Designing a nanobody against a DUF1801 domain-containing protein

A protein surface that mixes charged side chains, exposed hydrophobic groups and open loop backbone poses a chemical problem: a binder has to cover the nonpolar parts while making up for the water it strips from the polar ones. The site here, on a DUF1801 domain-containing protein from Bacteroidota, was such a surface, and the binder was a 121-residue nanobody. All structures and effects on binding were computed, and none was tested by experiment.

Target sequence: MVSIKSKEIEDYVNGLTDLQKELVLAIRDAVLSADERIQESIKWSSIAFFNKKNICGFRVAKAHVTLLFMEGASLSDTYNILQGNGAKARIYKLTNVSEINSKALAELVNESLDKGM

Starting nanobody: QVQLVESGGGSVQAGGSLRLSCAASGVISSIYALGWFRQAPGKQREFVAAINMGTGIPYYADSVKGRFTITRDNAKNTMYLQMDSLKPEDTAVYYCNADVEENGTGFEQYWGQGTQVTVSS

This is the structural model for those sequences.
Amino acid sequence: MVSIKSKEIEDYVNGLTDLQKELVLAIRDAVLSADERIQESIKWSSIAFFNKKNICGFRVAKAHVTLLFMEGASLSDTYNILQGNGAKARIYKLTNVSEINSKALAELVNESLDKGM
Amino acid sequence: QVQLVESGGGSVQAGGSLRLSCAASGVISSIYALGWFRQAPGKQREFVAAINMGTGIPYYADSVKGRFTITRDNAKNTMYLQMDSLKPEDTAVYYCNADVEENGTGFEQYWGQGTQVTVSS
């Protein structure tokens, strides 16, 4: 479990419902564990994960959590976990922790870093 | 499609207050979050505050906590940023932002045109 060292992230997480928190923390752990270069901050309206550029970020609803990949259309997504048909963005939508594919997330994060994000 | 119009910017002495407004129109029900960003000359655009629609909880950058308050009037589809105890460092163009789920595209960011806030020493 990757610790929370920022007050802004802590406040964000502490405001979530139990379901939202469980999903957010599990996904956050998978993303941050993929590579030590990945940083986090509150950008726009949620936790964003970035290195040189934003890679992905949360969109939280009452009954599900979405992880938005800003340049997701450019990623191979060999596990086929991303959805969407826009020019650039793709989403990974989850309703419970058992749906999390950590290997797929690591692939997406590592490819994003390889592409200079 | 969402359109955002900011208002309420202006000039104020340090320690003063301003209230920004952002009126939203279009497909309001698809908005996941409403927020404010700012950009000072020569700096990157930075996050100020937001309300996440899924949680209803406001979030603030560390530099504005305790001084700025974000609120929303759902009846008027308008978001407000109350800015108190203003500092010269708060001088920037302030942008309203909406994070919107679009049909088949995932998420799109919508921006207002900006409103200038100038804080004098």

Residues were numbered sequentially along each chain, not by an antibody scheme. Each variant was made from the best design so far, with replacements in the nanobody's binding loops, CDR1, CDR2 and CDR3.

G54A added a methyl group in CDR2. The starting design had no reliable placement on the target, so Gly54 had no assignable partners. Per the model, binding moved neither clearly up nor down. The placement stayed uncertain, and the starting design was retained.

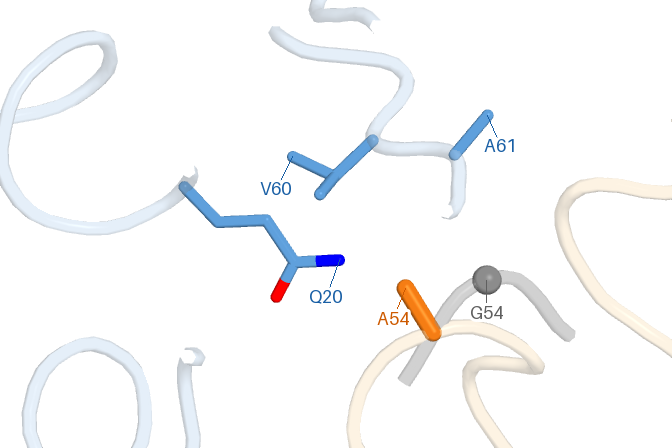
G54A with target Gln20, Val60 and Ala61, showing the old side chain in gray, the new one in orange and target residues in blue. Here and below, any dashes link polar atoms that lie close in one sampled model; the description keeps to bonds found in a majority of the models.

N52Y+F107E put an aromatic ring in CDR2 and exchanged one in CDR3 for a carboxylate. Neither old residue had known contacts. The predicted call was reduced binding. This variant also failed to dock convincingly, so the loss could not be traced to either replacement.

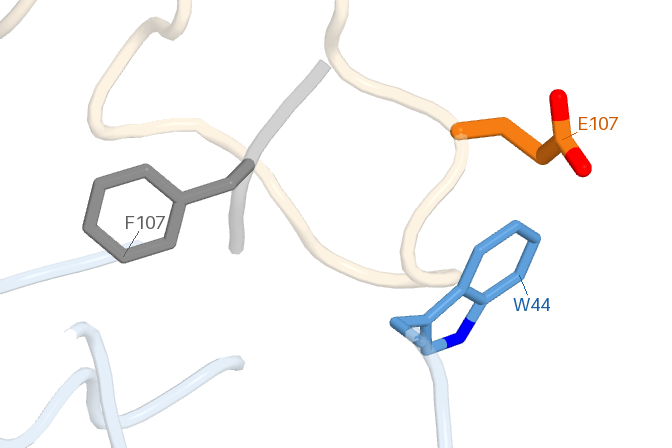
F107E with target Trp44, the old binder overlaid on the new pose.

N52F on its own replaced the small polar amide of Asn52 in CDR2 with a hydrophobic ring. Modelled affinity decreased relative to the starting design. The position may have disfavored bulk or needed its polar group, but there was no dependable pose to check this against.

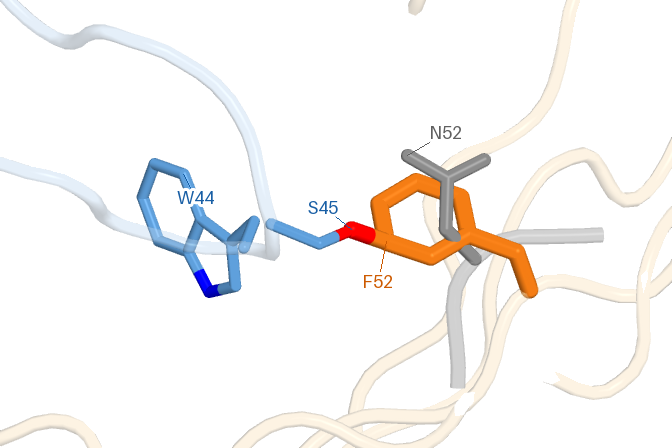
N52F with target Trp44 and Ser45, the old binder overlaid on the new pose.

A50F+Q109E enlarged Ala50 in CDR2 and made Gln109 in CDR3 acidic, again without established partners for either. The computed affinity trailed that of the starting design. The complex remained poorly defined and offered no explanation.

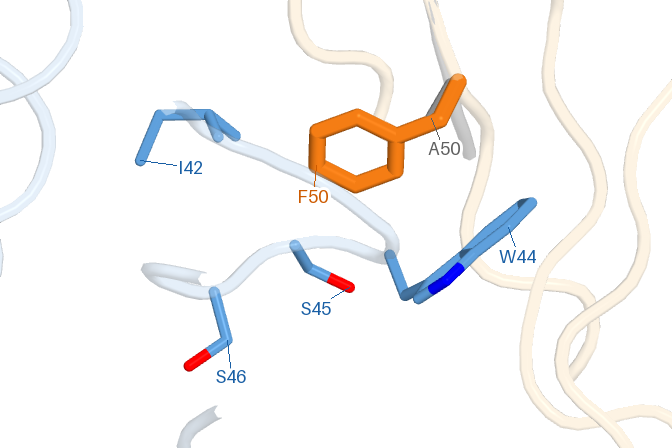
A50F with target Ile42, Trp44, Ser45 and Ser46, the old binder overlaid on the new pose.

D99S exchanged the carboxylate of Asp99 in CDR3 for a small neutral hydroxyl. Our model suggested that this hindered recognition of the target. The negative charge may have been useful, although no trustworthy contacts emerged from this comparison.

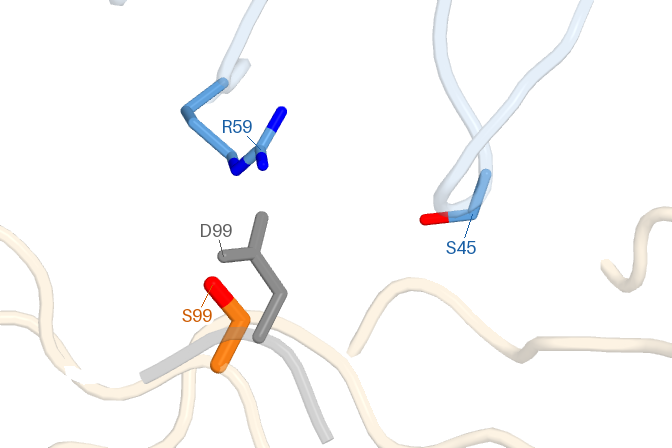
D99S with target Ser45 and Arg59.

Y32E+N52D placed acids at Tyr32 in CDR1 and Asn52 in CDR2, whose partners were likewise undetermined. Predicted binding moved downward from the starting design. Carboxylates are costly to remove from water, but with the docking unresolved that was only a possible cause.

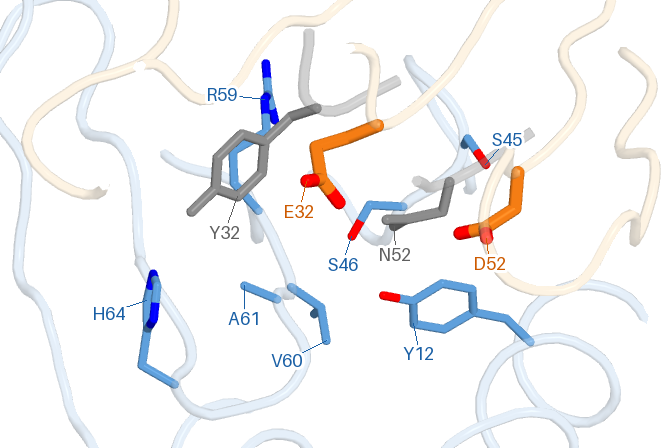
Y32E+N52D with target residues including Ser45, Arg59 and His64.

Y32N replaced the same large CDR1 ring, still without defined contacts, with a short neutral amide. The prediction was greatly enhanced binding, and this became the best design so far. The nanobody now took a well-defined pose, with Asn32 lying against target Arg59. The smaller side chain probably let the loop settle where tyrosine had not fitted. Glutamate had also removed the ring, but it was longer, charged and accompanied by another replacement.

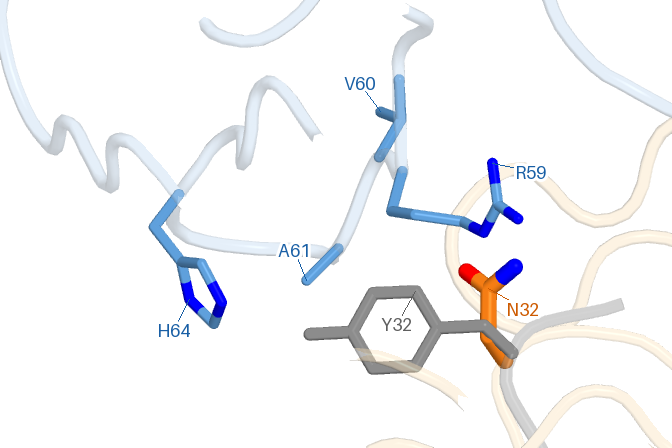
Y32N with target Arg59, Val60, Ala61 and His64.

I57V+Y59Q altered CDR2, where Ile57 had rested on target Gly15 and Tyr59 on target Tyr12, Ile42 and Ser45. Predicted affinity decreased sharply relative to the best design so far. The defined pose was lost altogether. Shortening one side chain and removing the ring of the other likely took away packing surface, though their shares could not be separated.

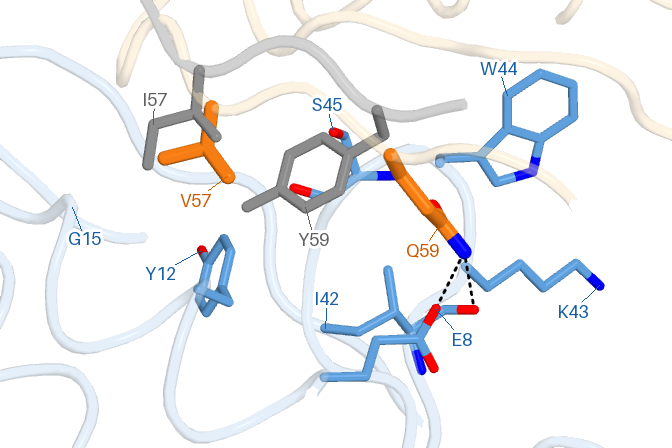
I57V+Y59Q with target residues including Tyr12, Gly15, Ile42 and Ser45.

F107Y added a hydroxyl to Phe107 in CDR3, which had packed against target Arg59, Thr66 and Leu68. The expected affinity trailed that of the best design so far. Tyr107 kept Arg59 and Leu68 but lost Thr66, suggesting that this patch had little room, or no good partner, for a polar tip on the ring.

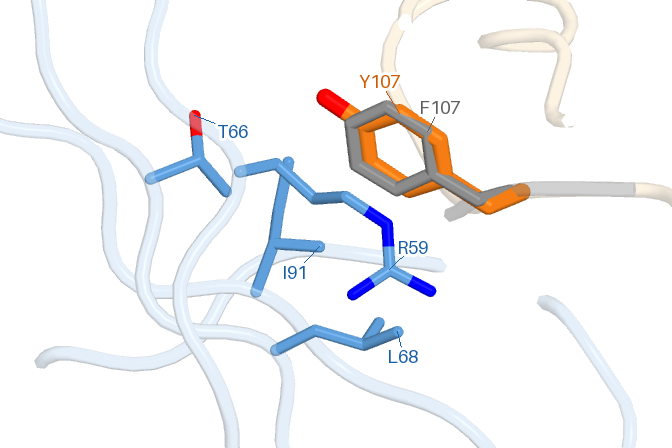
F107Y with target Arg59, Thr66, Leu68 and Ile91.

T105V+G106N changed a loosely engaged stretch of CDR3. Thr105 had only grazed target Asn85, Gly86 and Ala89, and Gly106 had brushed target Leu68 and Ile91. Our model suggested enhanced recognition, and both replacements were carried forward. Val105 packed against target Gly84, while Asn106 hydrogen-bonded to Asn85 and to the backbone of Asn85 and Gly86. The backbone of binder Gly104 also gained a hydrogen bond to target Lys93. Pairing with the exposed polar groups of the target loop plausibly helped, but neither replacement was tested alone.

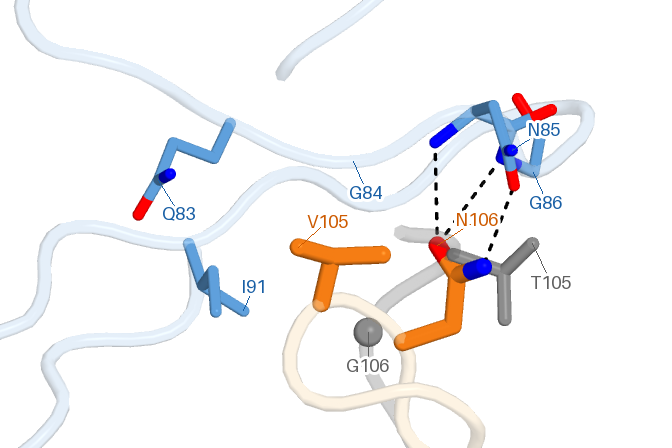
T105V+G106N with target residues including Gly84, Asn85 and Gly86, the old binder overlaid on the new pose.

L34M+I57Y replaced Leu34 in CDR1, which had no persistent target contact, and Ile57 in CDR2, which lay against target Tyr12 and Gly15. Per the model, binding moved steeply downward. Met34 just reached target Ser45, and Tyr57 lay on Asn14 and Gly15. The nanobody shifted, gaining contacts around target Ile42 and Lys43 but separating binder Asn32 from Arg59 and binder Phe47 from Trp44. Either the bulky ring or repacking around the methionine could have displaced it.

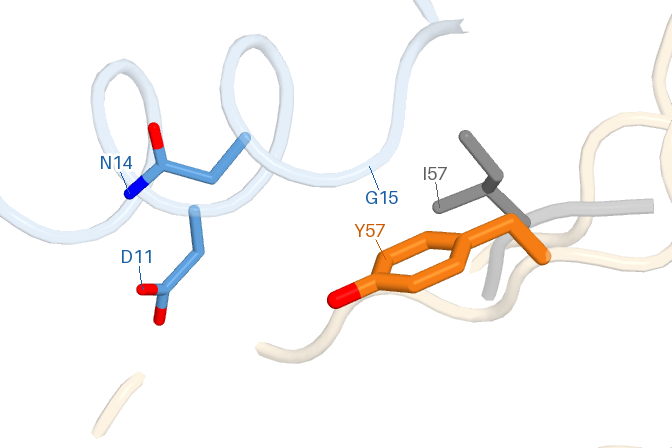
I57Y with target Asp11, Asn14 and Gly15, the old binder overlaid on the new pose.

N106D turned the CDR3 amide that hydrogen-bonded to target Asn85 and Gly86 into a carboxylate of similar shape. The predicted call was essentially unchanged binding, so asparagine stayed. Asp106 kept the bonds to the target backbone, while the other bond to Asn85 gave way to packing. An oxygen able to accept hydrogen bonds from the backbone may therefore have mattered more than charge.

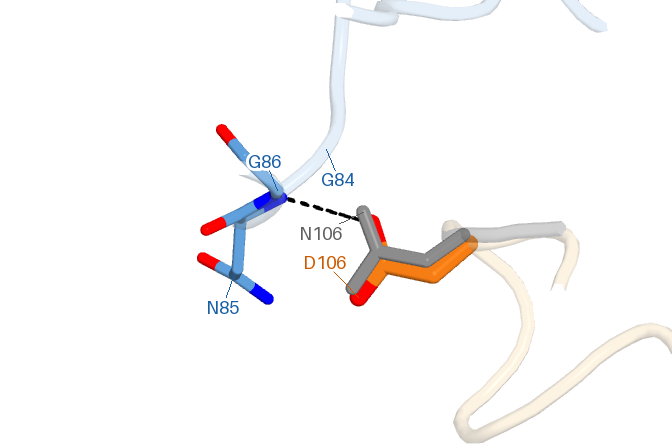
N106D with target Gly84, Asn85 and Gly86.

G54A+I57L modified CDR2, where the backbone of Gly54 had hydrogen-bonded to target Gln20 and Ile57 had contacted target Tyr12 and Gly15. Modelled affinity increased greatly, making this the best design so far. Ala54 sat on target Val60 and Leu57 on target Asp11. Binder Asn52 gained a hydrogen bond to the backbone of Ser45, binder Glu101 gained one to His64, and binder Thr55 moved from Val60 to Gly15. Binder Tyr59 lost a hydrogen bond to Glu8, and binder Val105 loosened from Gly84. The loop seemed to have seated better as a whole. G54A alone had made little difference, but in a design with no settled pose, so the credit here could not be divided.

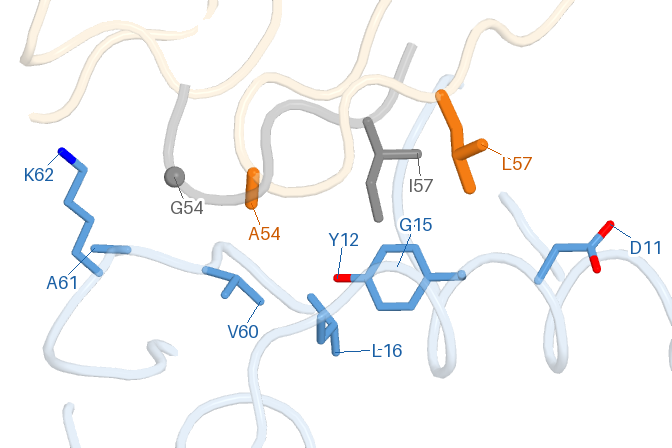
G54A+I57L with target residues including Asp11, Tyr12, Gly15 and Val60.

Y59V+F107W shrank one aromatic residue and enlarged another. Tyr59 in CDR2 had spanned target Glu8, Ile42, Trp44 and Ser45, and Phe107 in CDR3 had covered target Arg59, Thr66 and Ile91. The computed affinity fell far short of that of the best design so far. Val59 touched Tyr12, Ile42 and Ser45, and Trp107 touched Arg59 and Leu68. The pose shifted, and binder Asn32, Asn52 and Ala54 lost their contacts with Arg59, Ser45 and Val60. Either change in size could have upset the fit.

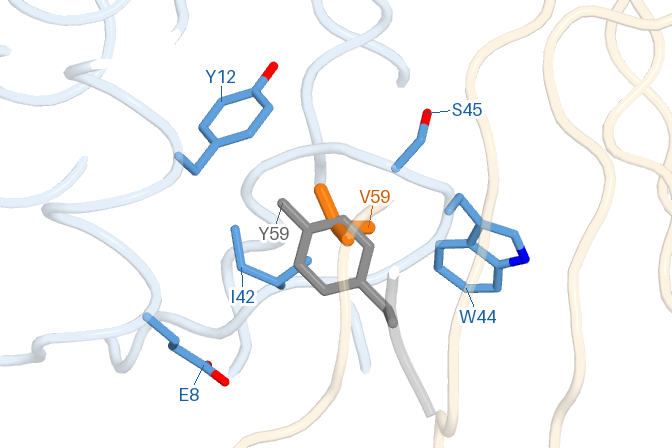
Y59V with target Glu8, Tyr12, Ile42, Trp44 and Ser45.

T55S+V105Q removed a methyl from Thr55 in CDR2, which had rested on target Gly15 and Leu16, and lengthened Val105 in CDR3, which had skimmed target Gln83, Gly84 and Ile91. Our model suggested that the pair severely hindered recognition. Gln105 hydrogen-bonded to the backbone of Gly84, but Ser55 kept only Gly15, and binder Tyr59 came away from Glu8 and Trp44. The new bond apparently did not repay the lost packing.

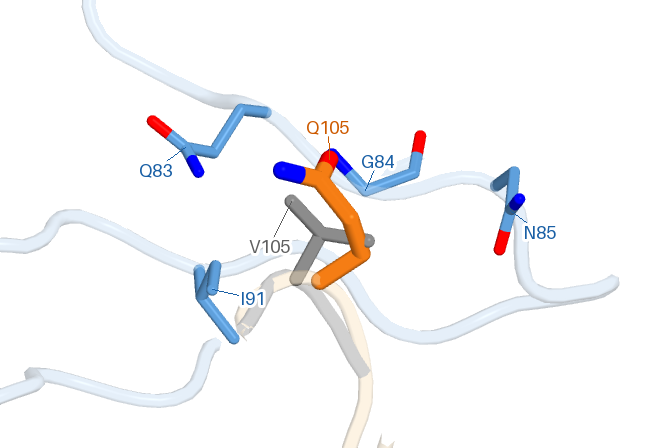
V105Q with target Gln83, Gly84, Asn85 and Ile91.

A33N+V105Y enlarged two lightly engaged residues, Ala33 in CDR1 beside target Ser45, and Val105 in CDR3 beside target Gln83, Gly84 and Ile91. Predicted binding moved far below that of the best design so far. Asn33 hydrogen-bonded to Ser45, Tyr105 lay against Gly84 and Ile91, and binder Lys65 formed a salt bridge with target Glu8. Binder Tyr59 lost target Trp44, which may have mattered, but the contacts did not readily explain so large a drop.

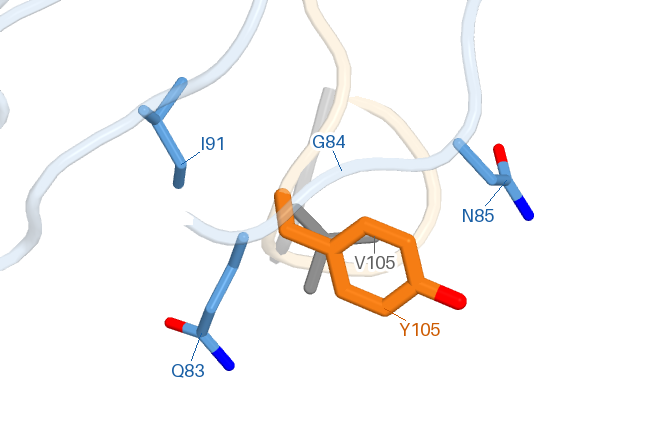
V105Y with target Gln83, Gly84, Asn85 and Ile91.

N52I+L57I put isoleucine at two CDR2 positions. Asn52 had hydrogen-bonded to the backbone of target Ser45, and Leu57 had leaned on target Asp11. The prediction was greatly reduced binding. Ile52 still touched Ser45, but its side chain could not form a hydrogen bond, and Ile57 lay on Gly15. Despite some new packing elsewhere, binder Thr55 lost Gly15 and binder Tyr59 lost Glu8 and Trp44. An unpaired backbone group and a reseated loop were both plausible costs.

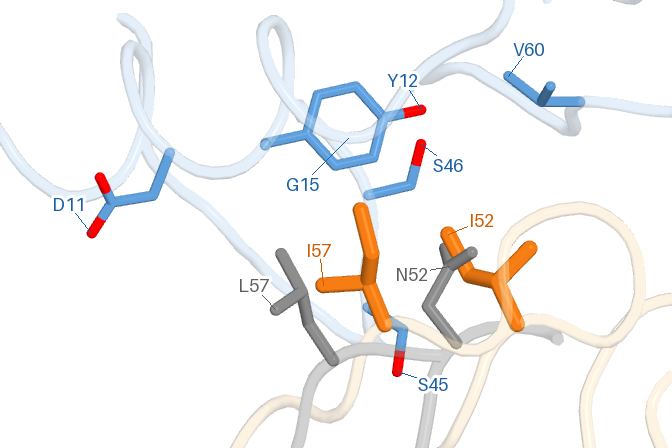
N52I+L57I with target residues including Asp11, Gly15 and Ser45.

E101R+F107W reversed a charge and enlarged a ring in CDR3. Glu101 had made a hydrogen bond to target His64 and a salt bridge to target Lys93, while Phe107 lay on target Arg59, Thr66 and Ile91. The modelled affinity trailed that of the best design so far. Arg101 found no lasting partner, and Trp107 settled on Arg59 and Leu68. The nanobody shifted, again breaking contacts made by its Asn32, Asn52 and Ala54. Repulsion from the basic patch was plausible, but similar changes in the other tryptophan variant suggested that ring size also contributed.

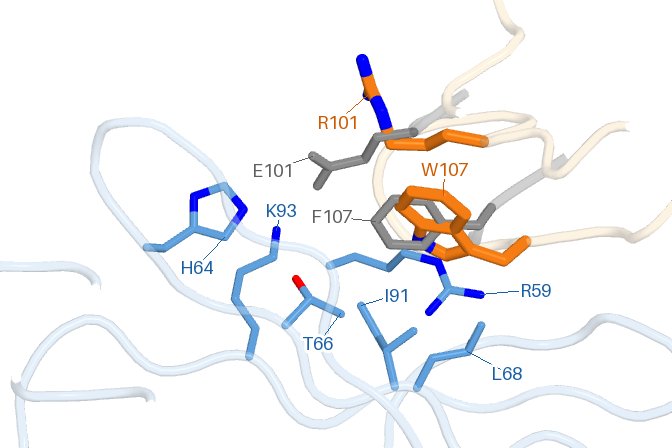
E101R+F107W with target residues including Arg59, His64, Leu68 and Lys93.

The best design overall carried Y32N+G54A+I57L+T105V+G106N. It had a confidently modelled interface and was predicted to bind far better than the starting nanobody.

Final sequence: QVQLVESGGGSVQAGGSLRLSCAASGVISSINALGWFRQAPGKQREFVAAINMATGLPYYADSVKGRFTITRDNAKNTMYLQMDSLKPEDTAVYYCNADVEENGVNFEQYWGQGTQVTVSS

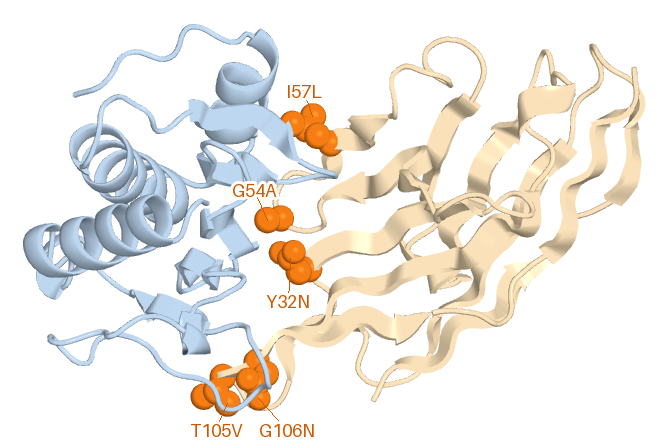
The whole final complex, with the target in pale blue, the binder in pale orange and side chains that differ from the start as orange spheres.

Taken together, the predictions favored acidic binder residues facing the target's basic ones, with Asp99 paired to Arg59 and Glu101 to Lys93 and His64. Beside target Arg59 they favored a short neutral amide at binder position 32, the only single replacement to give a large predicted gain, and a plain phenyl ring at 107. At the target loop around Asn85, they accepted either asparagine or aspartate at binder position 106, next to a compact valine at 105.

Around target Trp44, the favored binder offered aromatic rings: Phe37 and Phe47 from the framework and Tyr59 from CDR2. The rest of CDR2 did best with modest, closely fitting side chains, namely Asn52 for the backbone of target Ser45, Ala54 for Val60, Thr55 for Gly15 and Leu16, and Leu57 for Asp11. Many of these preferences rested on paired replacements, and the framework was never varied. Within those limits, the predictions argued against removing either CDR3 acid, placing hydrophobic bulk at 52, putting an aromatic ring at 57, enlarging 105 or 107, or gaining new contacts at the cost of the packing between binder Tyr59 and target Trp44.